# Editing a nanobody against a Campylobacter BspA protein

The target is a BspA family leucine-rich repeat surface protein from Campylobacter, possibly just one domain of it. The site is mostly loops, with a little helix, and mixes aromatic, aliphatic and charged side chains.

Target sequence: MKKYLANTKEELKALVKDQSIYLGDIDTSKITDMSYLFLYSKRKDFSGIETWDVSNVETMEAMFARCYSFNQDISGWDVRNIKNMNSLFSGCYAFNQDISGWNTSSVENMA

Starting nanobody: QVQLVESGGGLVQAGGSLRLSCAASGSLKYILFMGWYRQAPGKERELVAAITSSGSTDYADSVKGRFTISRDNAKNTVYLQMNSLKPEDTAVYYCNFLDVLSPGIFGRDEEYWGKGTPVTVSS

Predicted complex (target, then binder):
């Protein structure tokens, strides 16, 4: 059972900044914009983020940009409604997960 | 070669205001992010304010309502208006630009940092 409901991007940003909150306790089902959510984050433990409902998200632009240690398995995310993934993993030097199964048919690339 | 040039720092009394500017020289392709960070003696560098290519802003809790980030895209310049300054705001302030060099979810980018501009708020 999810303990916290994020109704807005601002509420979600506040929840993820609190290092005492387990990411898997956050209900993200109402969120449509996750752009820049973890940009330059020094967070080392992304456990639980794999359980996020991202099915209503329309943009993840730069969501994990410059998260140098990010390597959480998010291959199970339903990304079919996302229109903008530009720079999603830019600077994620540790990232080594197989996301080839993602349905990226809605993505509108910058170039 | 891109260089970031900060200005506007200095010494100010508590309750006062400063306006920081940071201008980029050189050729930038697509500025994804412009940010102001600060580092006080003995502390880690922390985000103060950021503005994205879409115009969305983010602020550290400690500066909300007092600081305003803005940009001039024609000049590749970011500003930080700092009002109601407190001694706790004393730090070296750094600007940061993140430029996208190639598109895509693993798109190549380049981060640029200014040399920093000291701000001292006396009580």
């Amino acid at each position: 059972m999810k303990k916290y409901l994020a109704n807005t991007k601002e509420e979600l940003k506040a929840l993820v900044k609190d290092q005492s909150i387990y990411l898997g306790d956050i209900d993200t089902s109402k969120i449509t914009d996750m752009s820049y959510l973890f940009l330059y984050s020094k967070r080392k433990d992304f456990s639980g983020i794999e359980t996020w409902d991202v099915s209503n998200v329309e943009t993840m632009e730069a969501m994990f940009a410059r998260c140098y240690s990010f390597n959480q398995d998010i291959s199970g995310w339903d990304v079919r409604n996302i229109k903008n993934m530009n720079s999603l993993f830019s600077g994620c030097y540790a990232f080594n997960q197989d996301i080839s199964g993602w349905n990226t048919s809605s993505v509108e690339n910058m170039a | 070669q891109v260089q970031l040039v900060e200005s506007g720092g200095g010494l100010v009394q508590a309750g006062g205001s400063l306006r920081l500017s940071c201008a980029a020289s050189g050729s930038l392709k697509y500025i994804l992010f412009m940010g102001w960070y600060r580092q006080a003696p003995g502390k880690e560098r922390e985000l103060v304010a950021a503005i994205t290519s879409s115009g969305s802003t983010d602020y550290a809790d400690s500066v909300k309502g007092r600081f305003t980030i803005s940009r001039d895209n024609a000049k590749n310049t970011v500003y930080l208006q700092m009002n109601s300054l407190k001694p706790e705001d004393t730090a070296v302030y750094y600007c940061n630009f993140l430029d996208v060099l190639s598109p895509g979810i693993f798109g190549r980018d380049e981060e640029y940092w200014g040399k920093g501009t000291p701000v001292t708020v006396s009580s």

Numbering runs sequentially along each chain, without an antibody scheme. All structures and binding outcomes here are computed, not measured. Each variant is built on and compared with the working design, the best so far.

## D58H + G107Y

With D58H + G107Y, the predicted interaction is severely undermined. Previously, CDR2's Asp58 forms a salt bridge with target Lys17, and the backbone of CDR3's Gly107 hydrogen-bonds to target Ser90. The variant cannot be placed reliably. Lost charge or added bulk could be responsible.

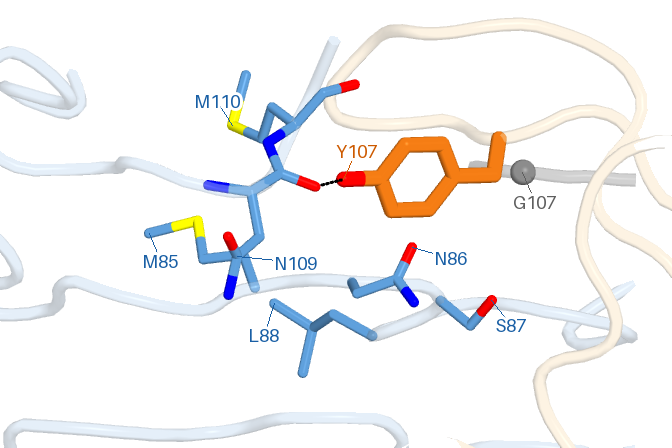
G107Y near target Met85, Asn86, Ser87 and Leu88, with the old side chain gray, the new one orange and the target's residues blue. These views use one predicted model apiece and draw its polar contacts as dashes; a bond that most other predictions lack is treated as absent in the text.

## Y30M

The modeled complex suggests that Y30M leaves binding about the same. Tyr30 in CDR1 rests against target Met110, whereas methionine finds no consistent partner. CDR2 also loses its hydrogen bond to target Tyr36 and its salt bridge to Lys17, so these contacts appear dispensable here.

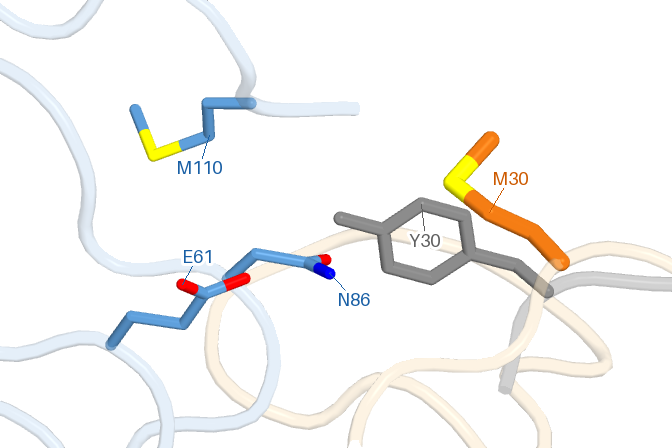
Y30M near target Glu61, Asn86 and Met110.

## S53G

With S53G in place, the binder is predicted to bind better. CDR2's Ser53 hydrogen-bonds to target Tyr36, which glycine only brushes, while binder Leu98 gains contact with target Tyr40. Glycine's flexibility may let the binder settle more comfortably. S53G enters the working design.

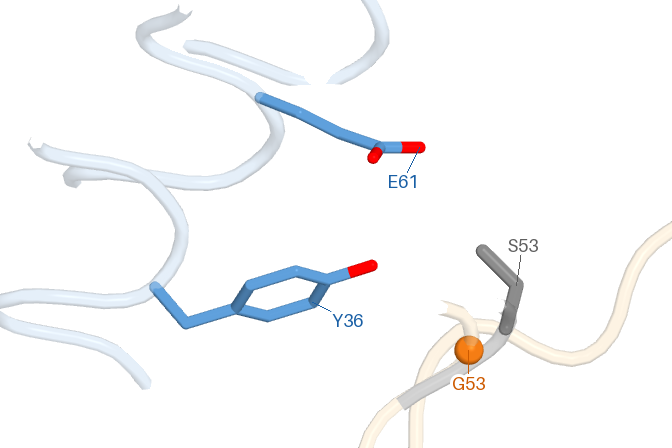
S53G near target Tyr36 and Glu61.

## G104L

G104L weakens the predicted interaction. The backbone of Gly104 in CDR3 hydrogen-bonds to target Asn86 and Ser87. Leucine keeps the Ser87 bond and reaches target Ala111, but loses the Asn86 bond, although binder Pro103 now touches that residue. A side chain probably hinders the backbone's close approach.

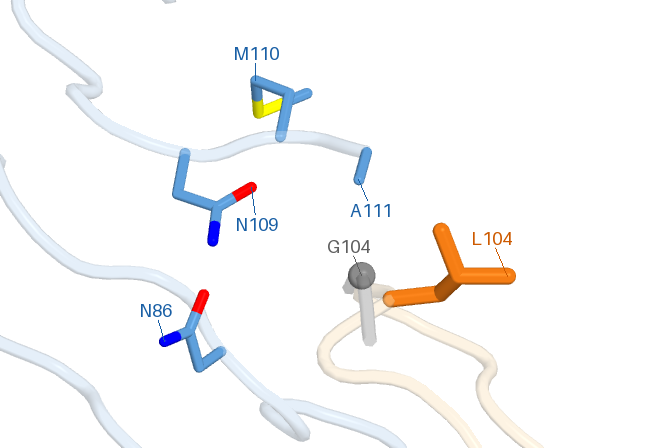
G104L near target Asn86, Asn109, Met110 and Ala111.

## L32S + F33D

Modeling suggests that L32S + F33D greatly loosens binding. In CDR1, Leu32 lies against target Tyr36, Glu61, Ala62 and Ser87, while Phe33 covers target Leu39 and Tyr40. With both replaced, no dependable pose emerges. Small polar groups probably cover this surface poorly, though the two edits cannot be separated.

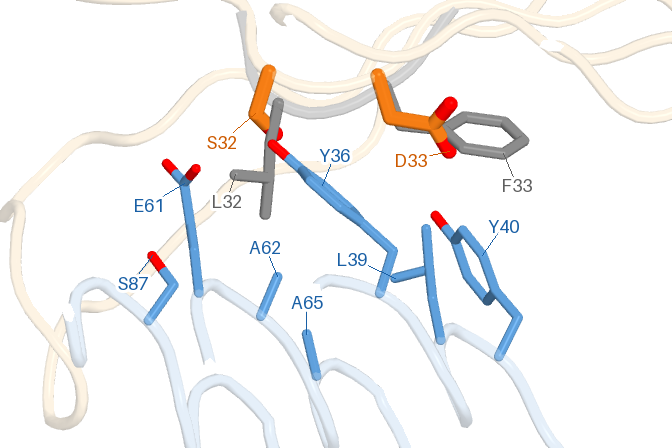
L32S + F33D laid onto the earlier design's pose, near target Tyr36, Leu39, Tyr40, Glu61 and Ala62.

## I105P

Carrying I105P, the binder is expected to bind about as well as before. CDR3's Ile105 nestles against target Met85, Leu88 and Phe89. Proline trades that packing for target Met110 and keeps the modeled backbone hydrogen bonds with Leu88 and Phe89. The backbone may matter more than the side chain. The working design is unchanged.

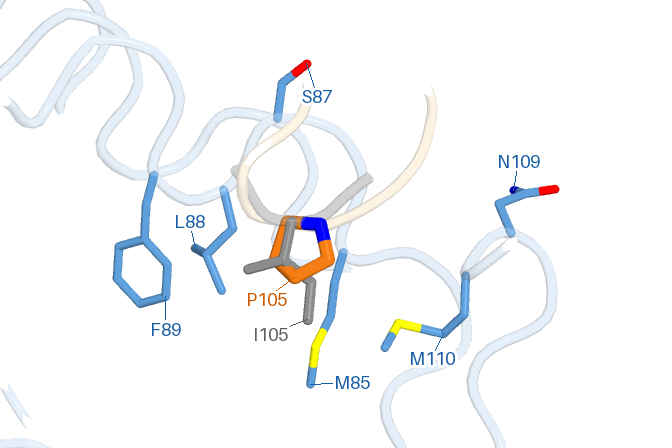
I105P near target Met85, Leu88, Phe89 and Met110.

## I105P + G107A

I105P + G107A reinforces the predicted interaction. Pro105 again preserves the backbone bonds with target Leu88 and Phe89, and Ala107 retains glycine's backbone bond to target Ser90. Since I105P alone is neutral, alanine appears to make the difference, at least alongside proline. No new contact explains it, but both residues may stiffen CDR3 in its bound shape. Both edits are carried forward.

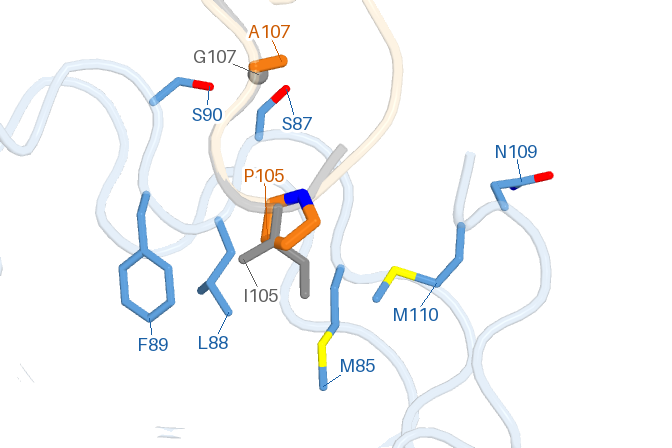
I105P + G107A near target Leu88, Phe89 and Ser90.

## L98D + P103K

The model indicates that L98D + P103K loosens binding. CDR3's Leu98 leans on target Tyr40 and Arg66, whereas aspartate only forms a salt bridge with Arg66. Binder Glu111 also loses its packing against Tyr40. Lys103, like the proline it replaces, contacts target Ala111. The cost could come from uncovering Tyr40 or from losing proline's rigidity.

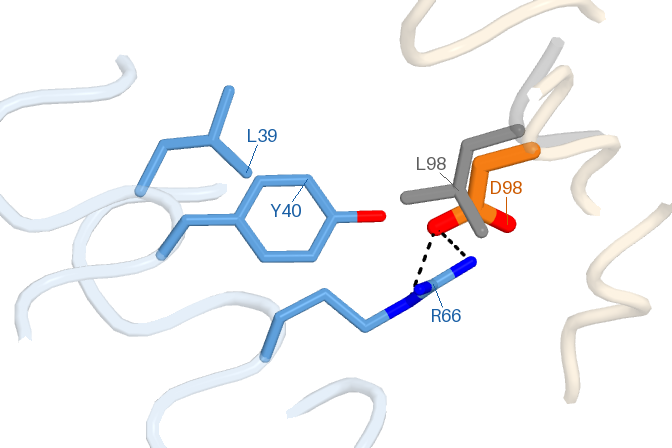
L98D near target Leu39, Tyr40 and Arg66.

## S54P + G104W

With S54P + G104W, the binder is predicted to bind far worse. CDR2's Pro54 sits against target Tyr36, which serine only grazes. Trp104 gives up glycine's backbone bonds to target Asn86 and Ser87, instead meeting target Met85, Thr104 and Met110, with a backbone bond to the last. As with G104L, bulk seems to displace the loop, although proline may contribute.

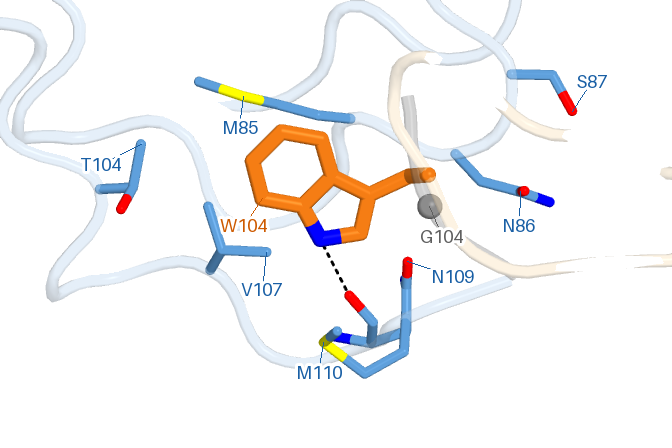
G104W near target Met85, Asn86, Ser87, Thr104 and Met110.

## L32V

L32V undermines the computed interaction. Binder Leu32 fits against target Tyr36, Ala62 and Ser87, while valine only skims the area. It is still hydrophobic, but apparently too short to fill the space.

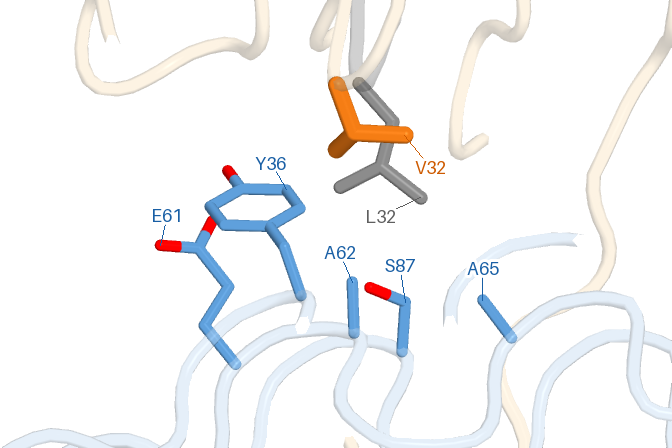
L32V near target Tyr36, Glu61, Ala62 and Ser87.

## F106M

The modeled complex suggests that F106M sharply loosens binding. CDR3's Phe106 lodges among target Phe89, Phe95 and Ile99. Methionine reaches the phenylalanines but misses Ile99, and new contacts from binder Leu32 and Asp109 do not compensate. A broad, rigid ring probably fills this hydrophobic cluster better than a flexible chain.

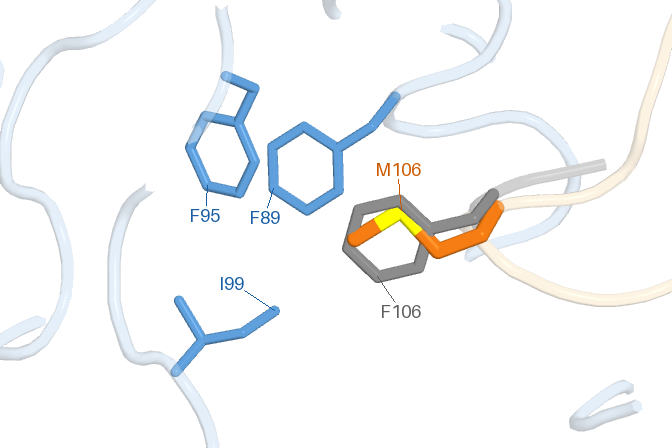
F106M near target Phe89, Phe95 and Ile99.

## S54D

With S54D, the binder is expected to bind better. Where CDR2's Ser54 only grazes target Tyr36, aspartate rests against the ring and forms a salt bridge with target Lys9. Binder Tyr30 also gains contact with target Glu61, while binder Leu32 leaves Ser87. The new charge pair is the likeliest benefit. S54D joins the working design.

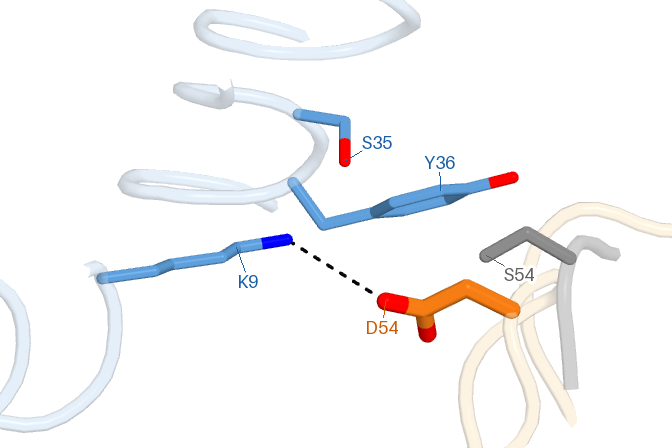
S54D near target Lys9, Ser35 and Tyr36.

## F33Y

F33Y leaves the predicted interaction essentially undisturbed. Either ring in CDR1 covers target Leu39 and Tyr40, and the added hydroxyl finds no new partner. The working design keeps phenylalanine.

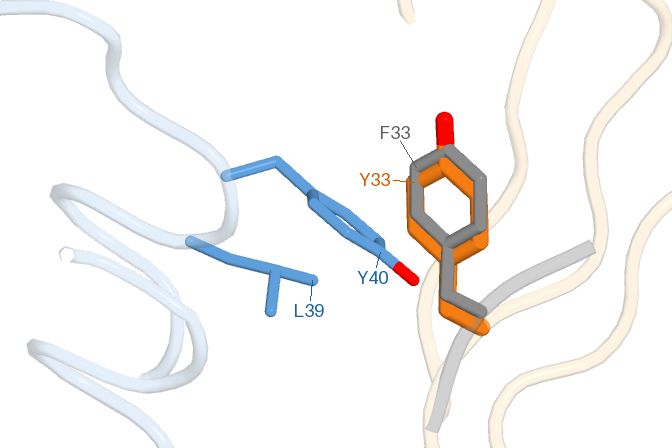
F33Y near target Leu39 and Tyr40.

## F33Y + M34K

Modeling suggests that F33Y + M34K makes little difference to binding. Binder Tyr33 again covers target Leu39 and Tyr40, and neither methionine nor lysine at position 34 engages the target consistently. That may explain why the charge is tolerated, though it says little about the nanobody's stability. Neither edit is kept.

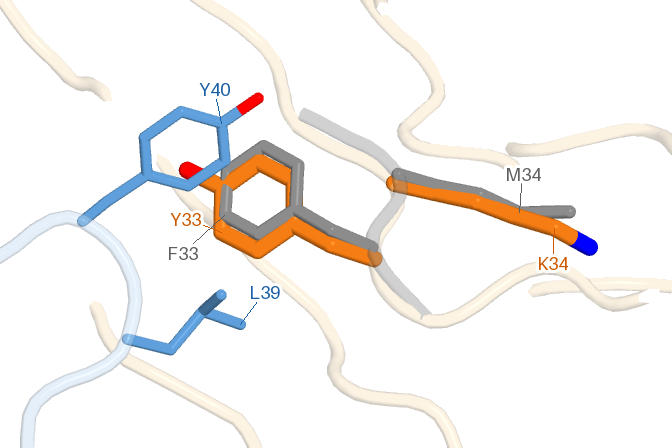
F33Y + M34K near target Leu39 and Tyr40.

## A107T

With A107T in place, the binder is predicted to bind worse. CDR3's Thr107 keeps alanine's backbone bond to target Ser90 and adds contact with target Ser87, while binder Leu32 and Asp109 also gain contacts. These additions do not explain the decline; the branched side chain may strain the loop.

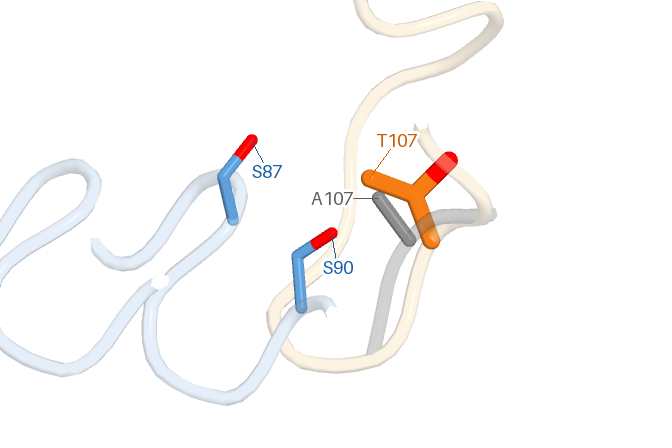
A107T near target Ser87 and Ser90.

## E110Y

After E110Y, the computed interaction is about as strong as before. Glutamate and tyrosine at this CDR3 position both just brush target Arg66, suggesting a peripheral role. Binder Leu32 gains contact with target Ser87, and Pro105 a backbone bond with target Ser90, without evident benefit. The edit is not kept.

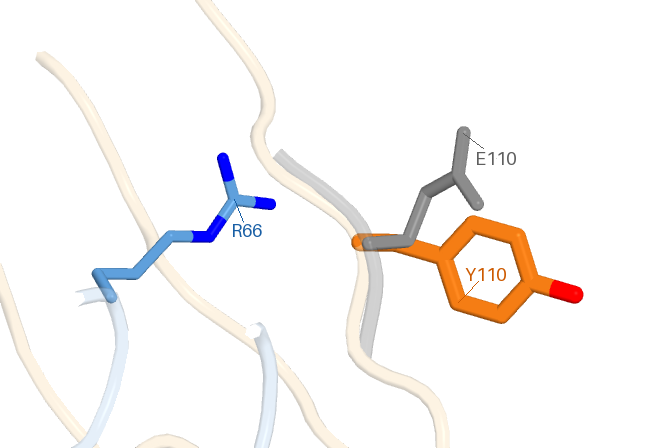
E110Y near target Arg66.

## The final design

The best design carries S53G + S54D + I105P + G107A. It has a confidently modeled interface and is predicted to bind far better than the starting nanobody.

Final sequence: QVQLVESGGGLVQAGGSLRLSCAASGSLKYILFMGWYRQAPGKERELVAAITGDGSTDYADSVKGRFTISRDNAKNTVYLQMNSLKPEDTAVYYCNFLDVLSPGPFARDEEYWGKGTPVTVSS

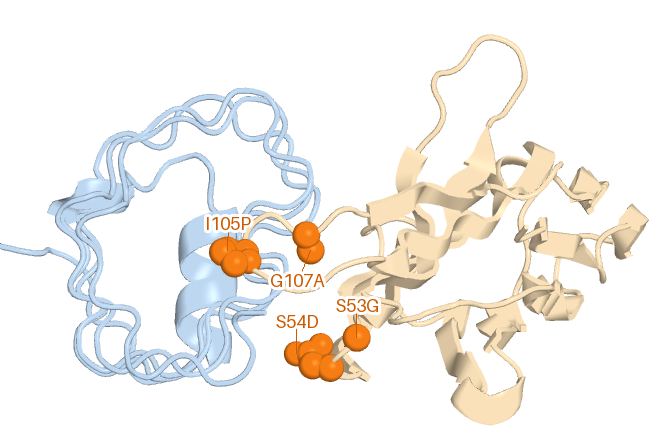
The final complex, with the target pale blue, the binder pale orange and side chains that differ from the start as orange spheres.

## What this target wants

The predictions favor a CDR3 whose backbone hydrogen-bonds along target Asn86 to Ser90, with glycine at binder position 104 and alanine at 107 alongside Pro105. Binder Phe106 supplies the ring for target Phe89, Phe95 and Ile99.

In CDR1, they favor leucine's reach at 32 and tolerate either phenylalanine or tyrosine at 33, over target Leu39 and Tyr40. In CDR2, they favor glycine at 53 and aspartate at 54, facing target Lys9. The binder also retains Asp58 opposite target Lys17, and Leu98, Asp109 and Glu111 around target Arg66, though none is tested alone.

The models argue against bulk at binder position 104, anything larger than alanine at 107, a shorter side chain at 32 and losing the ring at 106. Extra contacts alone do not guarantee tighter predicted binding.